# Tuning a nanobody against a DUF4326 protein

The starting design is a 122-residue nanobody that lies across helices and neighboring loops of a DUF4326 domain-containing protein from Devosiaceae. None of these binders has been made or tested; all structures and binding effects are computed.

Target sequence: MRPARIVLSRRAGFDLQAISHALNGLPAQSVARPGPWGNPFTIDAVAEETGLDRAAAQVEAVVRHARWMRGEIEADRPRPPLEKIRTVLKGKNLACWCREGTPCHVETLIKLAND

Starting nanobody: DVQLVESGGGLVQPGGSLRLSCAASGFTVSTNTVGWFRQAPGKEREFIGAIIPDIGLIFYAVSVKGRFTISRDNSKNTLYLQMNSLRPEDTAVYYCAASVYDRSLRRYDFYWGQGTLVTVSS

The two are predicted to dock like this:
Amino acid sequence: MRPARIVLSRRAGFDLQAISHALNGLPAQSVARPGPWGNPFTIDAVAEETGLDRAAAQVEAVVRHARWMRGEIEADRPRPPLEKIRTVLKGKNLACWCREGTPCHVETLIKLAND
Amino acid sequence: DVQLVESGGGLVQPGGSLRLSCAASGFTVSTNTVGWFRQAPGKEREFIGAIIPDIGLIFYAVSVKGRFTISRDNSKNTLYLQMNSLRPEDTAVYYCAASVYDRSLRRYDFYWGQGTLVTVSS
Repeated sequence: MRPARIVLSRRAGFDLQAISHALNGLPAQSVARPGPWGNPFTIDAVAEETGLDRAAAQVEAVVRHARWMRGEIEADRPRPPLEKIRTVLKGKNLACWCREGTPCHVETLIKLAND
Repeated sequence: DVQLVESGGGLVQPGGSLRLSCAASGFTVSTNTVGWFRQAPGKEREFIGAIIPDIGLIFYAVSVKGRFTISRDNSKNTLYLQMNSLRPEDTAVYYCAASVYDRSLRRYDFYWGQGTLVTVSS
């Protein structure tokens, strides 16, 4: 089964693992901040630094995360090693708060963990 | 000398199609994040879709998924937006954009075209 993106919710009754298993039978892992899998390039910080509106800042935040994962730029913390990404995240649906249809570092992590 | 030049906008009836082009210079569309945004009168700029080559993915906004397609012609260094099944709410100025490394700022920054107007009206 191919791991997929799940959008987190604060609505009553939301159960990440139940949704994940119903989707494709895989367990789920949150990759939202705070935590080792979060994107250190926040939309707000990117927007403040660049003057971009929120839509463009979100694209740029995902681009920066991808570059960071490849070792091309630095962040305020060391990036998780690729080996740890593959050990912990492989074969899991990955979840974050980003709205459906918008760019999210979840997609980068799915690719790195499973390809 | 990063430049982006949109073309192909115009007036089209609901249900119609248009193809927008974005000619790029000063960077390579095959290796840089490129995308499309739009701004309707009185509204904030809205994300349409983007290609992020670093991860080999294309993203589309929910409002356009299944109707709009982003593509590139790397030999012409050009980004395209194919818009099908157009609706009056698609009326906007459409901008192409790119994330390009700026050596003086020591970070990636966004560059915008001037925009091309798309009007969907009976």

Residues are numbered sequentially along each chain, not by an antibody scheme. The nanobody's framework supplies Phe37, Phe47 and Trp112, which join Phe110 of the CDR3 loop to cover the target's hydrophobic Leu52, Ala55, Ala56 and Val59. CDR2 stretches from the target's Val63 and Arg67 to its Glu107, while CDR3 hydrogen-bonds to its Glu60, Arg64 and Arg67.

## Step 1: Pro53Ala/Asp54Glu

In CDR2, Pro53 has no lasting target contact, while Asp54 forms a salt bridge with the target's Arg67 but sits near its like-charged Glu72. Predicted affinity following Pro53Ala/Asp54Glu turns out higher, and the pair becomes the running best.

Glu54 keeps the bridge, reaches the target's Ala66 and Arg70, and makes a backbone hydrogen bond with the latter. The longer acid may fit better while avoiding Glu72, though neither change is isolated.

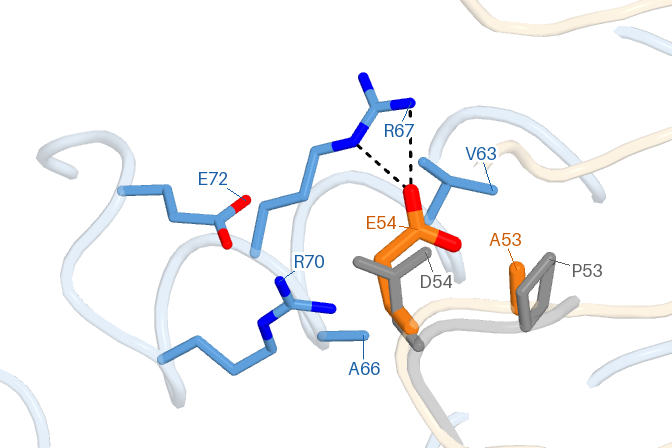
Pro53Ala/Asp54Glu near target Ala66, Arg67, Arg70 and Glu72, with old side chains gray, new ones orange and target residues blue. Here and below, any dashes link polar atoms that lie close in one sampled model; the discussion ignores those that don't recur across predictions.

## Step 2: Tyr108Ser

Tyr108, in CDR3, rests against the target's Arg67 and Ile73. With Tyr108Ser built in, the target is expected to find the nanobody a tighter partner, so the change stays.

Serine only grazes the target, but the binder's Tyr101 now settles on target Arg67 and Glu72, hydrogen-bonding to the latter's backbone. Removing one ring plausibly makes room for another.

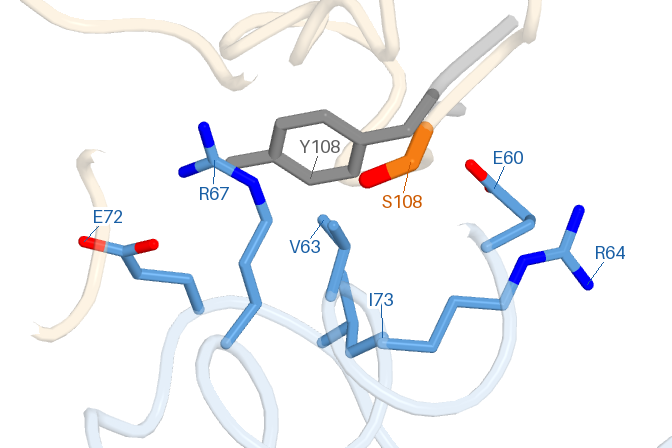
Tyr108Ser with target Glu60, Arg64, Arg67 and Ile73.

## Step 3: Ser99Gly/Arg106Lys

In CDR3, Ser99 hydrogen-bonds to target Glu60 and touches Val63. Arg106 holds a target loop through Gly71's backbone, Glu72 and a salt bridge to Glu74. Computationally, this variant binds less well than the running best.

Both replacements make only faint contact. Lost polar bonds or glycine's flexibility could be responsible.

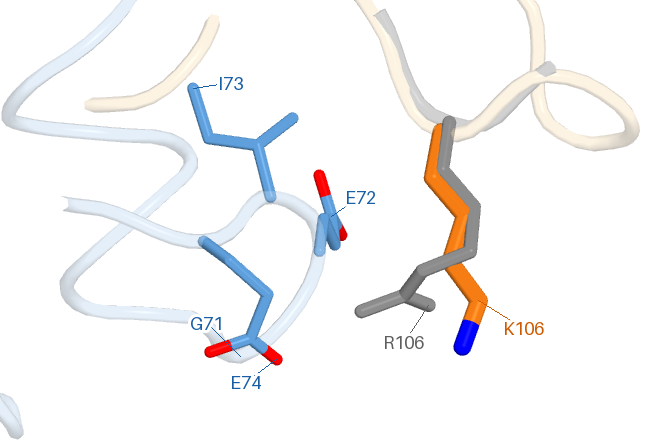
Arg106Lys beside the target loop from Gly71 to Glu74.

## Step 4: Ala53Thr

The binder's Ala53 has no consistent partner on the target. Modelled affinity after Ala53Thr is essentially unchanged, and alanine stays.

Threonine finds no partner either, which probably explains the indifference. New hydrogen bonds from binder Ser99 and Ser108 to target Arg67 bring no evident benefit.

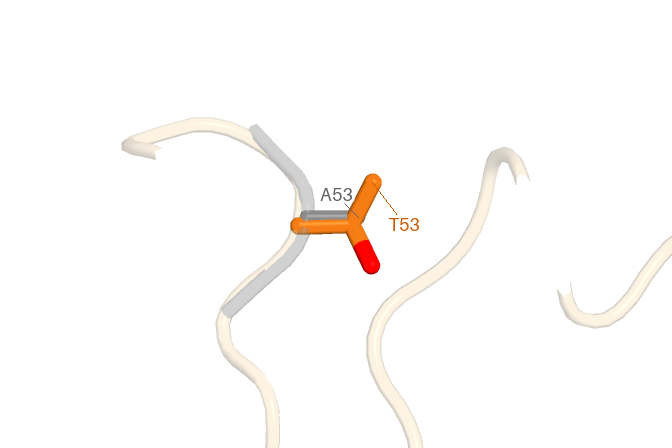
Ala53Thr, with no target residue near enough to draw.

## Step 5: Thr33Glu

Thr33, in CDR1, leans on the target's Val63. If Thr33Glu is introduced, the nanobody is predicted to be a looser partner.

Glu33 keeps that contact and bridges to target Arg67 and Arg70. However, binder Glu54 loses Arg67 and ends up near target Glu72. The binder's acids appear to compete for the same arginine.

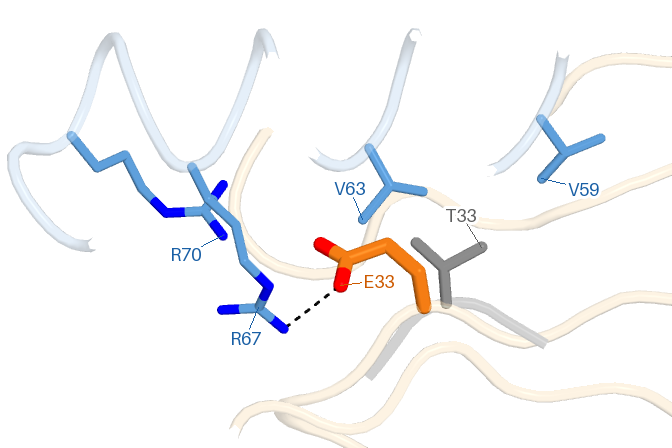
Thr33Glu with target Val63, Arg67 and Arg70.

## Step 6: Leu57Tyr/Tyr101Ser

Leu57, in CDR2, touches target Glu107, while Tyr101 lies across target Arg67, Glu72 and Ile73. In the model, the double variant binds unfavorably compared with the running best.

Tyr57 hydrogen-bonds to Glu107 and Ser101 to Arg67, but the ring's packing disappears and binder Arg106 slips off target Gly71 and Glu72. Those losses may outweigh the new bonds, although either change could contribute.

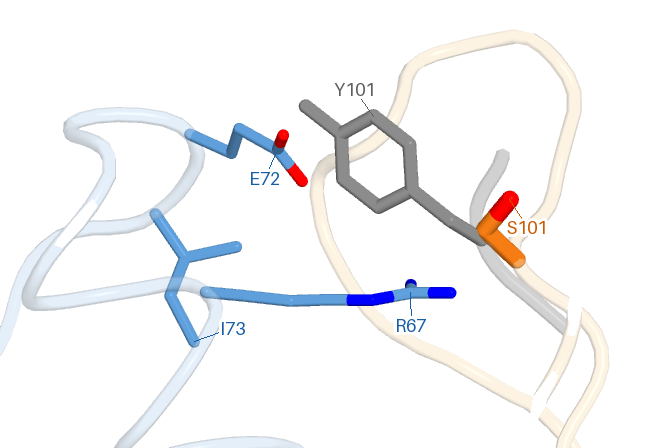
Tyr101Ser with target Arg67, Glu72 and Ile73.

## Step 7: Thr33Leu

The binder's Thr33 still sits against target Val63. Predicted affinity following Thr33Leu comes out about level, and the change is not kept.

Leucine touches target Val59 as well, while binder Ser99 loses its contact with Val63. This looks like an even trade, and suggests that glutamate's difficulty here is charge more than size.

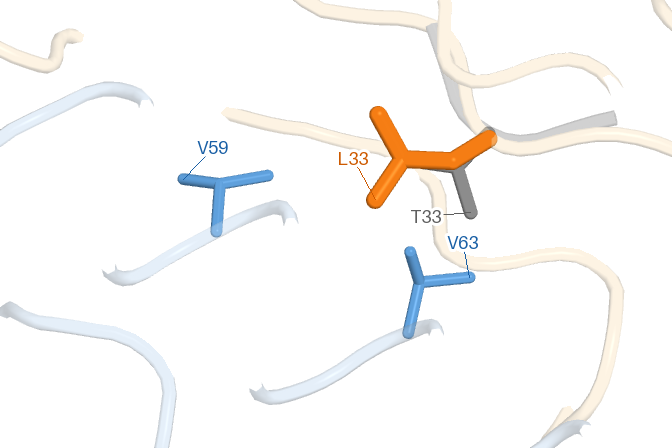
Thr33Leu with target Val59 and Val63.

## Step 8: Ser99Leu/Arg106Lys

The binder's Ser99 bonds to target Glu60, and its Arg106 bridges to target Glu74. With both replaced, the target is expected to find an equally good partner, so the running best stands.

Leu99 packs against Glu60 and Val63, while Lys106 only skims the target loop. Since the lysine is shared with step 3, leucine seems to supply something glycine cannot, perhaps packing in place of serine's hydrogen bond.

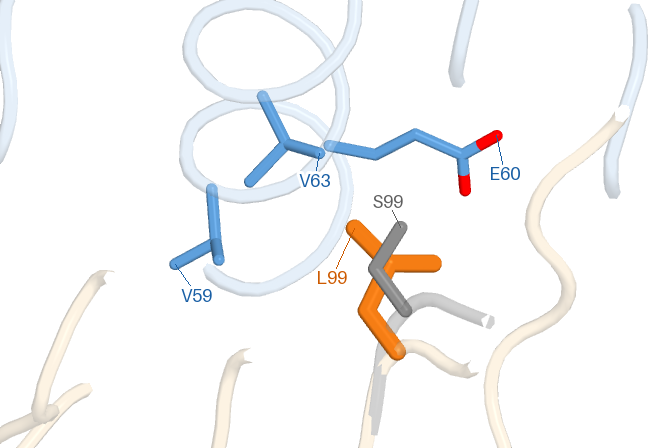
Ser99Leu with target Val59, Glu60 and Val63.

## Step 9: Thr33Ser/Leu57Arg

The binder's Thr33 contacts target Val63, and its Leu57 sets a nonpolar side chain against target Glu107. Computationally, this variant binds better than the running best and replaces it.

Arg57 forms a salt bridge with Glu107, while Ser33 hardly reaches Val63. Binder Ile55 also trades contact with target Thr108 for a backbone hydrogen bond with Lys111. Charge pairing is the likeliest explanation, but the gain belongs to both changes together.

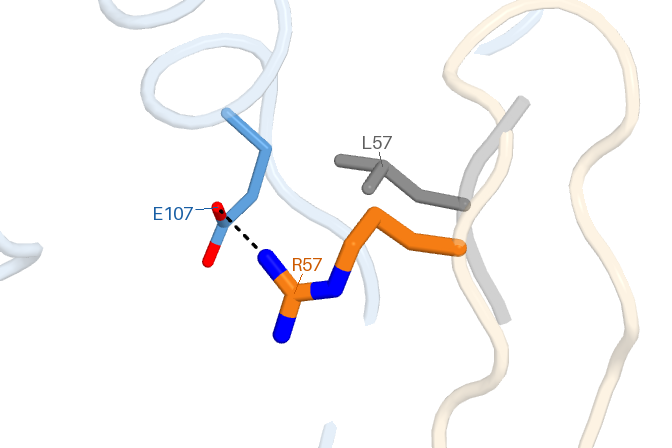
Leu57Arg beside target Glu107.

## Step 10: Glu54Gly

The binder's Glu54 touches target Val63, Ala66 and Arg70 and bridges to Arg67. Computed affinity following Glu54Gly turns out much the same, and glutamate is retained.

Glycine gives up nearly all of this, but binder Ser33 and Ile52 close in on Val63. That repacking may compensate, making the bridge dispensable.

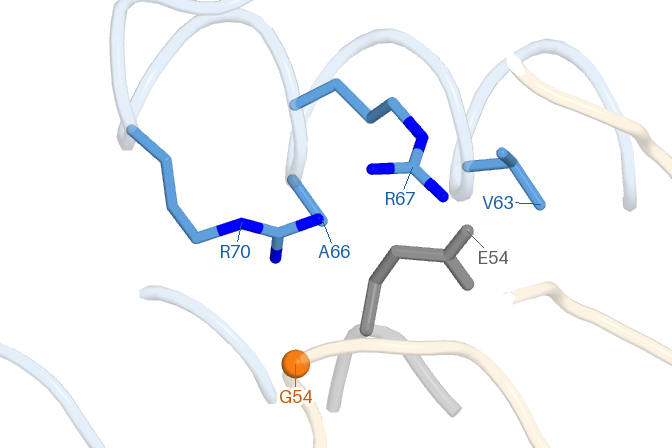
Glu54Gly with target Val63, Ala66, Arg67 and Arg70.

## Step 11: Glu54Asp/Ser108Glu

The binder's Glu54 pairs with target Arg67, and its Ser108 now hydrogen-bonds to target Glu60. Given these changes, the nanobody is predicted to hold the target more loosely.

Asp54 bridges to target Arg70 instead. Glu108 gains a bridge to target Arg64 but lies close to Glu60. Repulsion there, a poorer fit of the shorter acid at 54, or both could explain the drop.

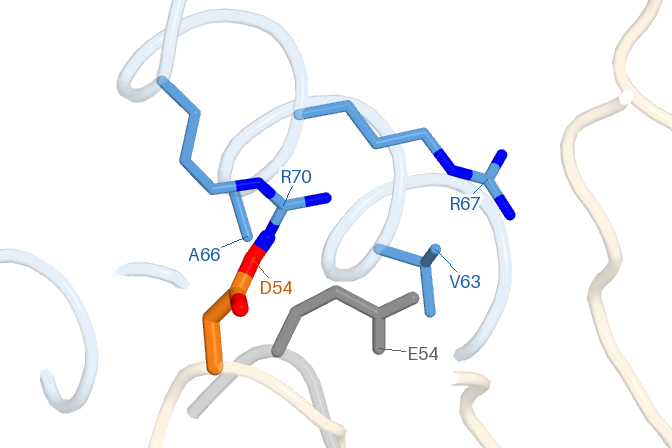
Glu54Asp with target Ala66, Arg67 and Arg70.

## Step 12: Ser99Val/Arg106Lys

The binder's Ser99 meets target Glu60 and Val63, and its Arg106 grips the loop around target Glu72. In the model, this variant binds comparably to the running best and is set aside.

Val99 keeps the Val63 contact, and Lys106 again makes little contact. Apparently neither serine's hydrogen bond nor arginine's bridge is essential.

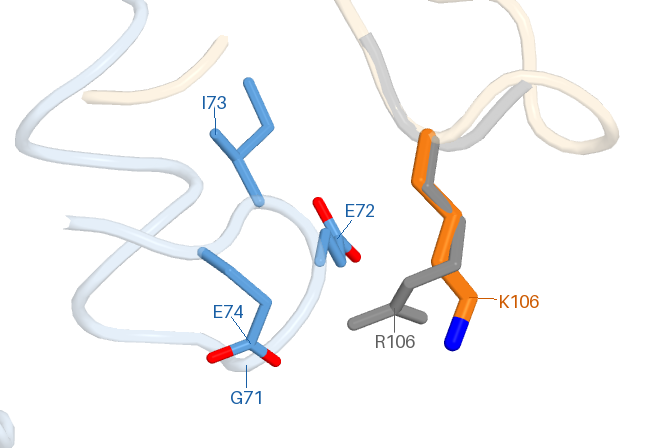
Arg106Lys with target Gly71, Glu72, Ile73 and Glu74.

## Step 13: Ser99Phe

Here the binder's Ser99, beside target Glu60 and Val63, changes alone. Predicted affinity following Ser99Phe is lower.

The ring lies on target Val59 and Glu60, leaving Val63. Binder Ile52, Phe59 and Tyr101 all lose contacts, suggesting that this much bulk disturbs how the nanobody sits.

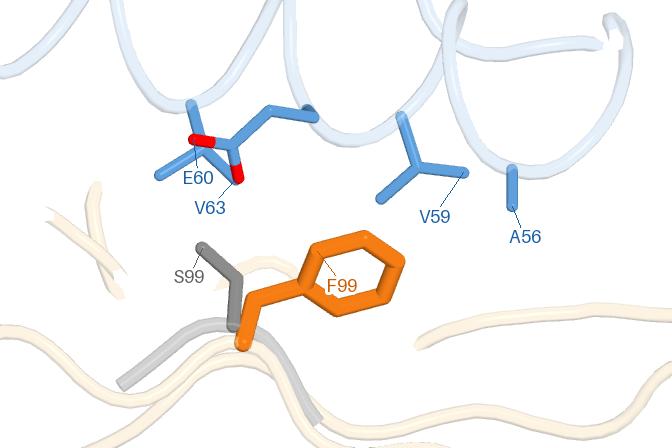
Ser99Phe with target Val59, Glu60 and Val63.

## Step 14: Arg57Leu/Phe59Leu

In CDR2, Arg57 bridges to target Glu107, and Phe59 covers target Thr102, Pro103 and Glu107. With leucine at both positions, the target is expected to find a looser partner.

Leu57 touches Glu107 without pairing its charge, and Leu59 reaches only Pro103. The missing bridge and the smaller surface may both matter.

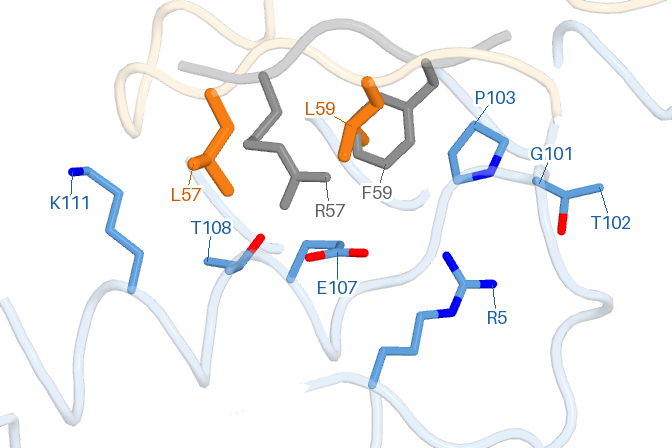
Arg57Leu/Phe59Leu with target Thr102, Pro103 and Glu107.

## Step 15: Arg106Trp

The binder's Arg106 engages target Gly71, Glu72 and Glu74. Computationally, the tryptophan variant binds on a par with the running best, which stays.

Trp106 keeps only the packing against Glu72. As the lysine variants also suggest, the polar bonds here may be worth little, perhaps because water competes for them.

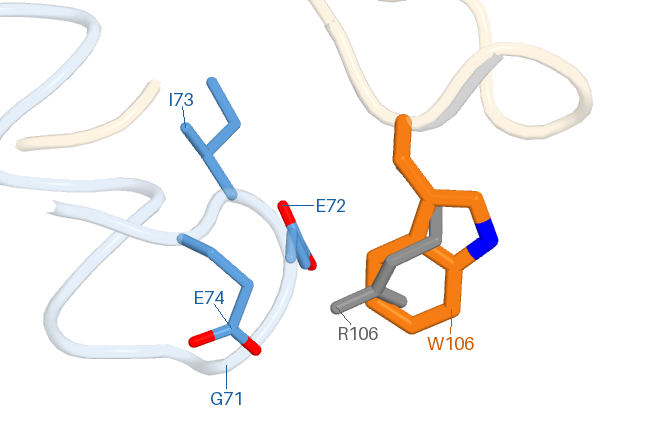
Arg106Trp beside target Gly71 through Glu74.

## Step 16: Ala53Ile/Tyr101Phe

The binder's Ala53 just brushes target Arg70. Its Tyr101 covers target Arg67, Glu72 and Ile73 and bonds to Glu72's backbone. Modelled affinity after both changes is about unchanged, and neither is kept.

Ile53 remains peripheral, and Phe101 preserves the packing without the hydrogen bond. The ring therefore seems more important than its hydroxyl.

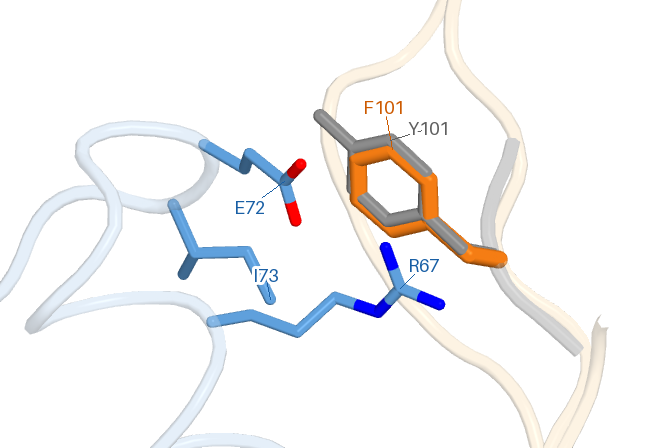
Tyr101Phe with target Arg67, Glu72 and Ile73.

## Step 17: Ser108Gln

The binder's Ser108 hydrogen-bonds to target Glu60. With Ser108Gln, the nanobody is predicted to be a similar partner, so serine remains.

Glutamine exchanges that bond for packing against target Val63 and Arg64 and a backbone hydrogen bond with the latter. It is roughly glutamate's size, so bulk at 108 probably does not explain step 11.

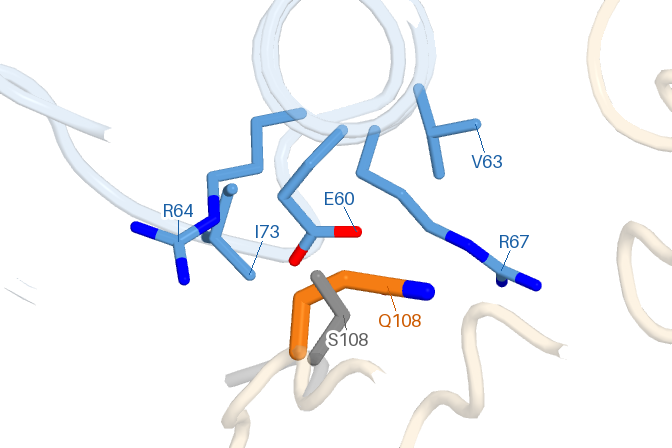
Ser108Gln with target Glu60, Val63 and Arg64.

## The best design and what the target wants

The best design overall emerges from step 9 and carries Thr33Ser/Pro53Ala/Asp54Glu/Leu57Arg/Tyr108Ser. It is predicted to bind far better than the start, with a confidently modelled interface.

Final nanobody: DVQLVESGGGLVQPGGSLRLSCAASGFTVSTNSVGWFRQAPGKEREFIGAIIAEIGRIFYAVSVKGRFTISRDNSKNTLYLQMNSLRPEDTAVYYCAASVYDRSLRRSDFYWGQGTLVTVSS

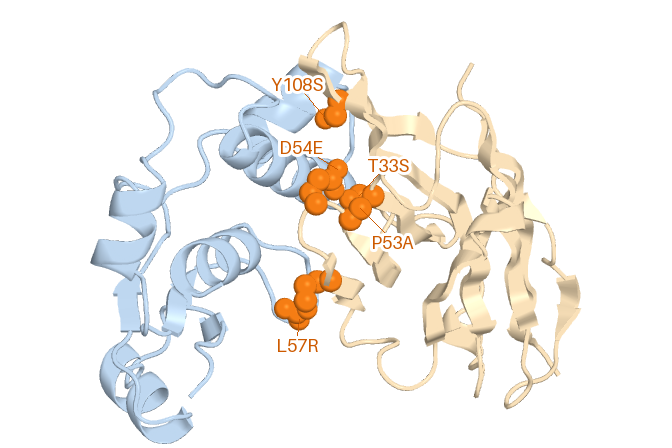
The final complex, with the target pale blue, the binder pale orange and side chains that differ from the start as orange spheres.

The modelled interface rests on aromatic side chains. Binder Phe37, Phe47, Phe110 and Trp112 cover the target's hydrophobic patch, although no step varies them. Beyond that patch, the predictions favor a ring at binder position 101 against target Arg67, Glu72 and Ile73, and binder Arg57 with Phe59 against target Glu107 and Pro103. Both preferences are inferred from paired changes.

Along the target helix bearing Glu60 and Val63, the predictions favor small to medium uncharged binder residues: serine, threonine or leucine at 33, serine, valine or leucine at 99, and serine or glutamine at 108. Position 54 accepts glutamate or glycine, while 53 and 106 tolerate varied side chains.

They argue against glutamate at 33, phenylalanine at 99 and tyrosine at 108, and less certainly against aspartate at 54, glycine at 99 and glutamate at 108. Acids and bases sit side by side on this target, so any added charge has to suit the neighbors as well as its own partner.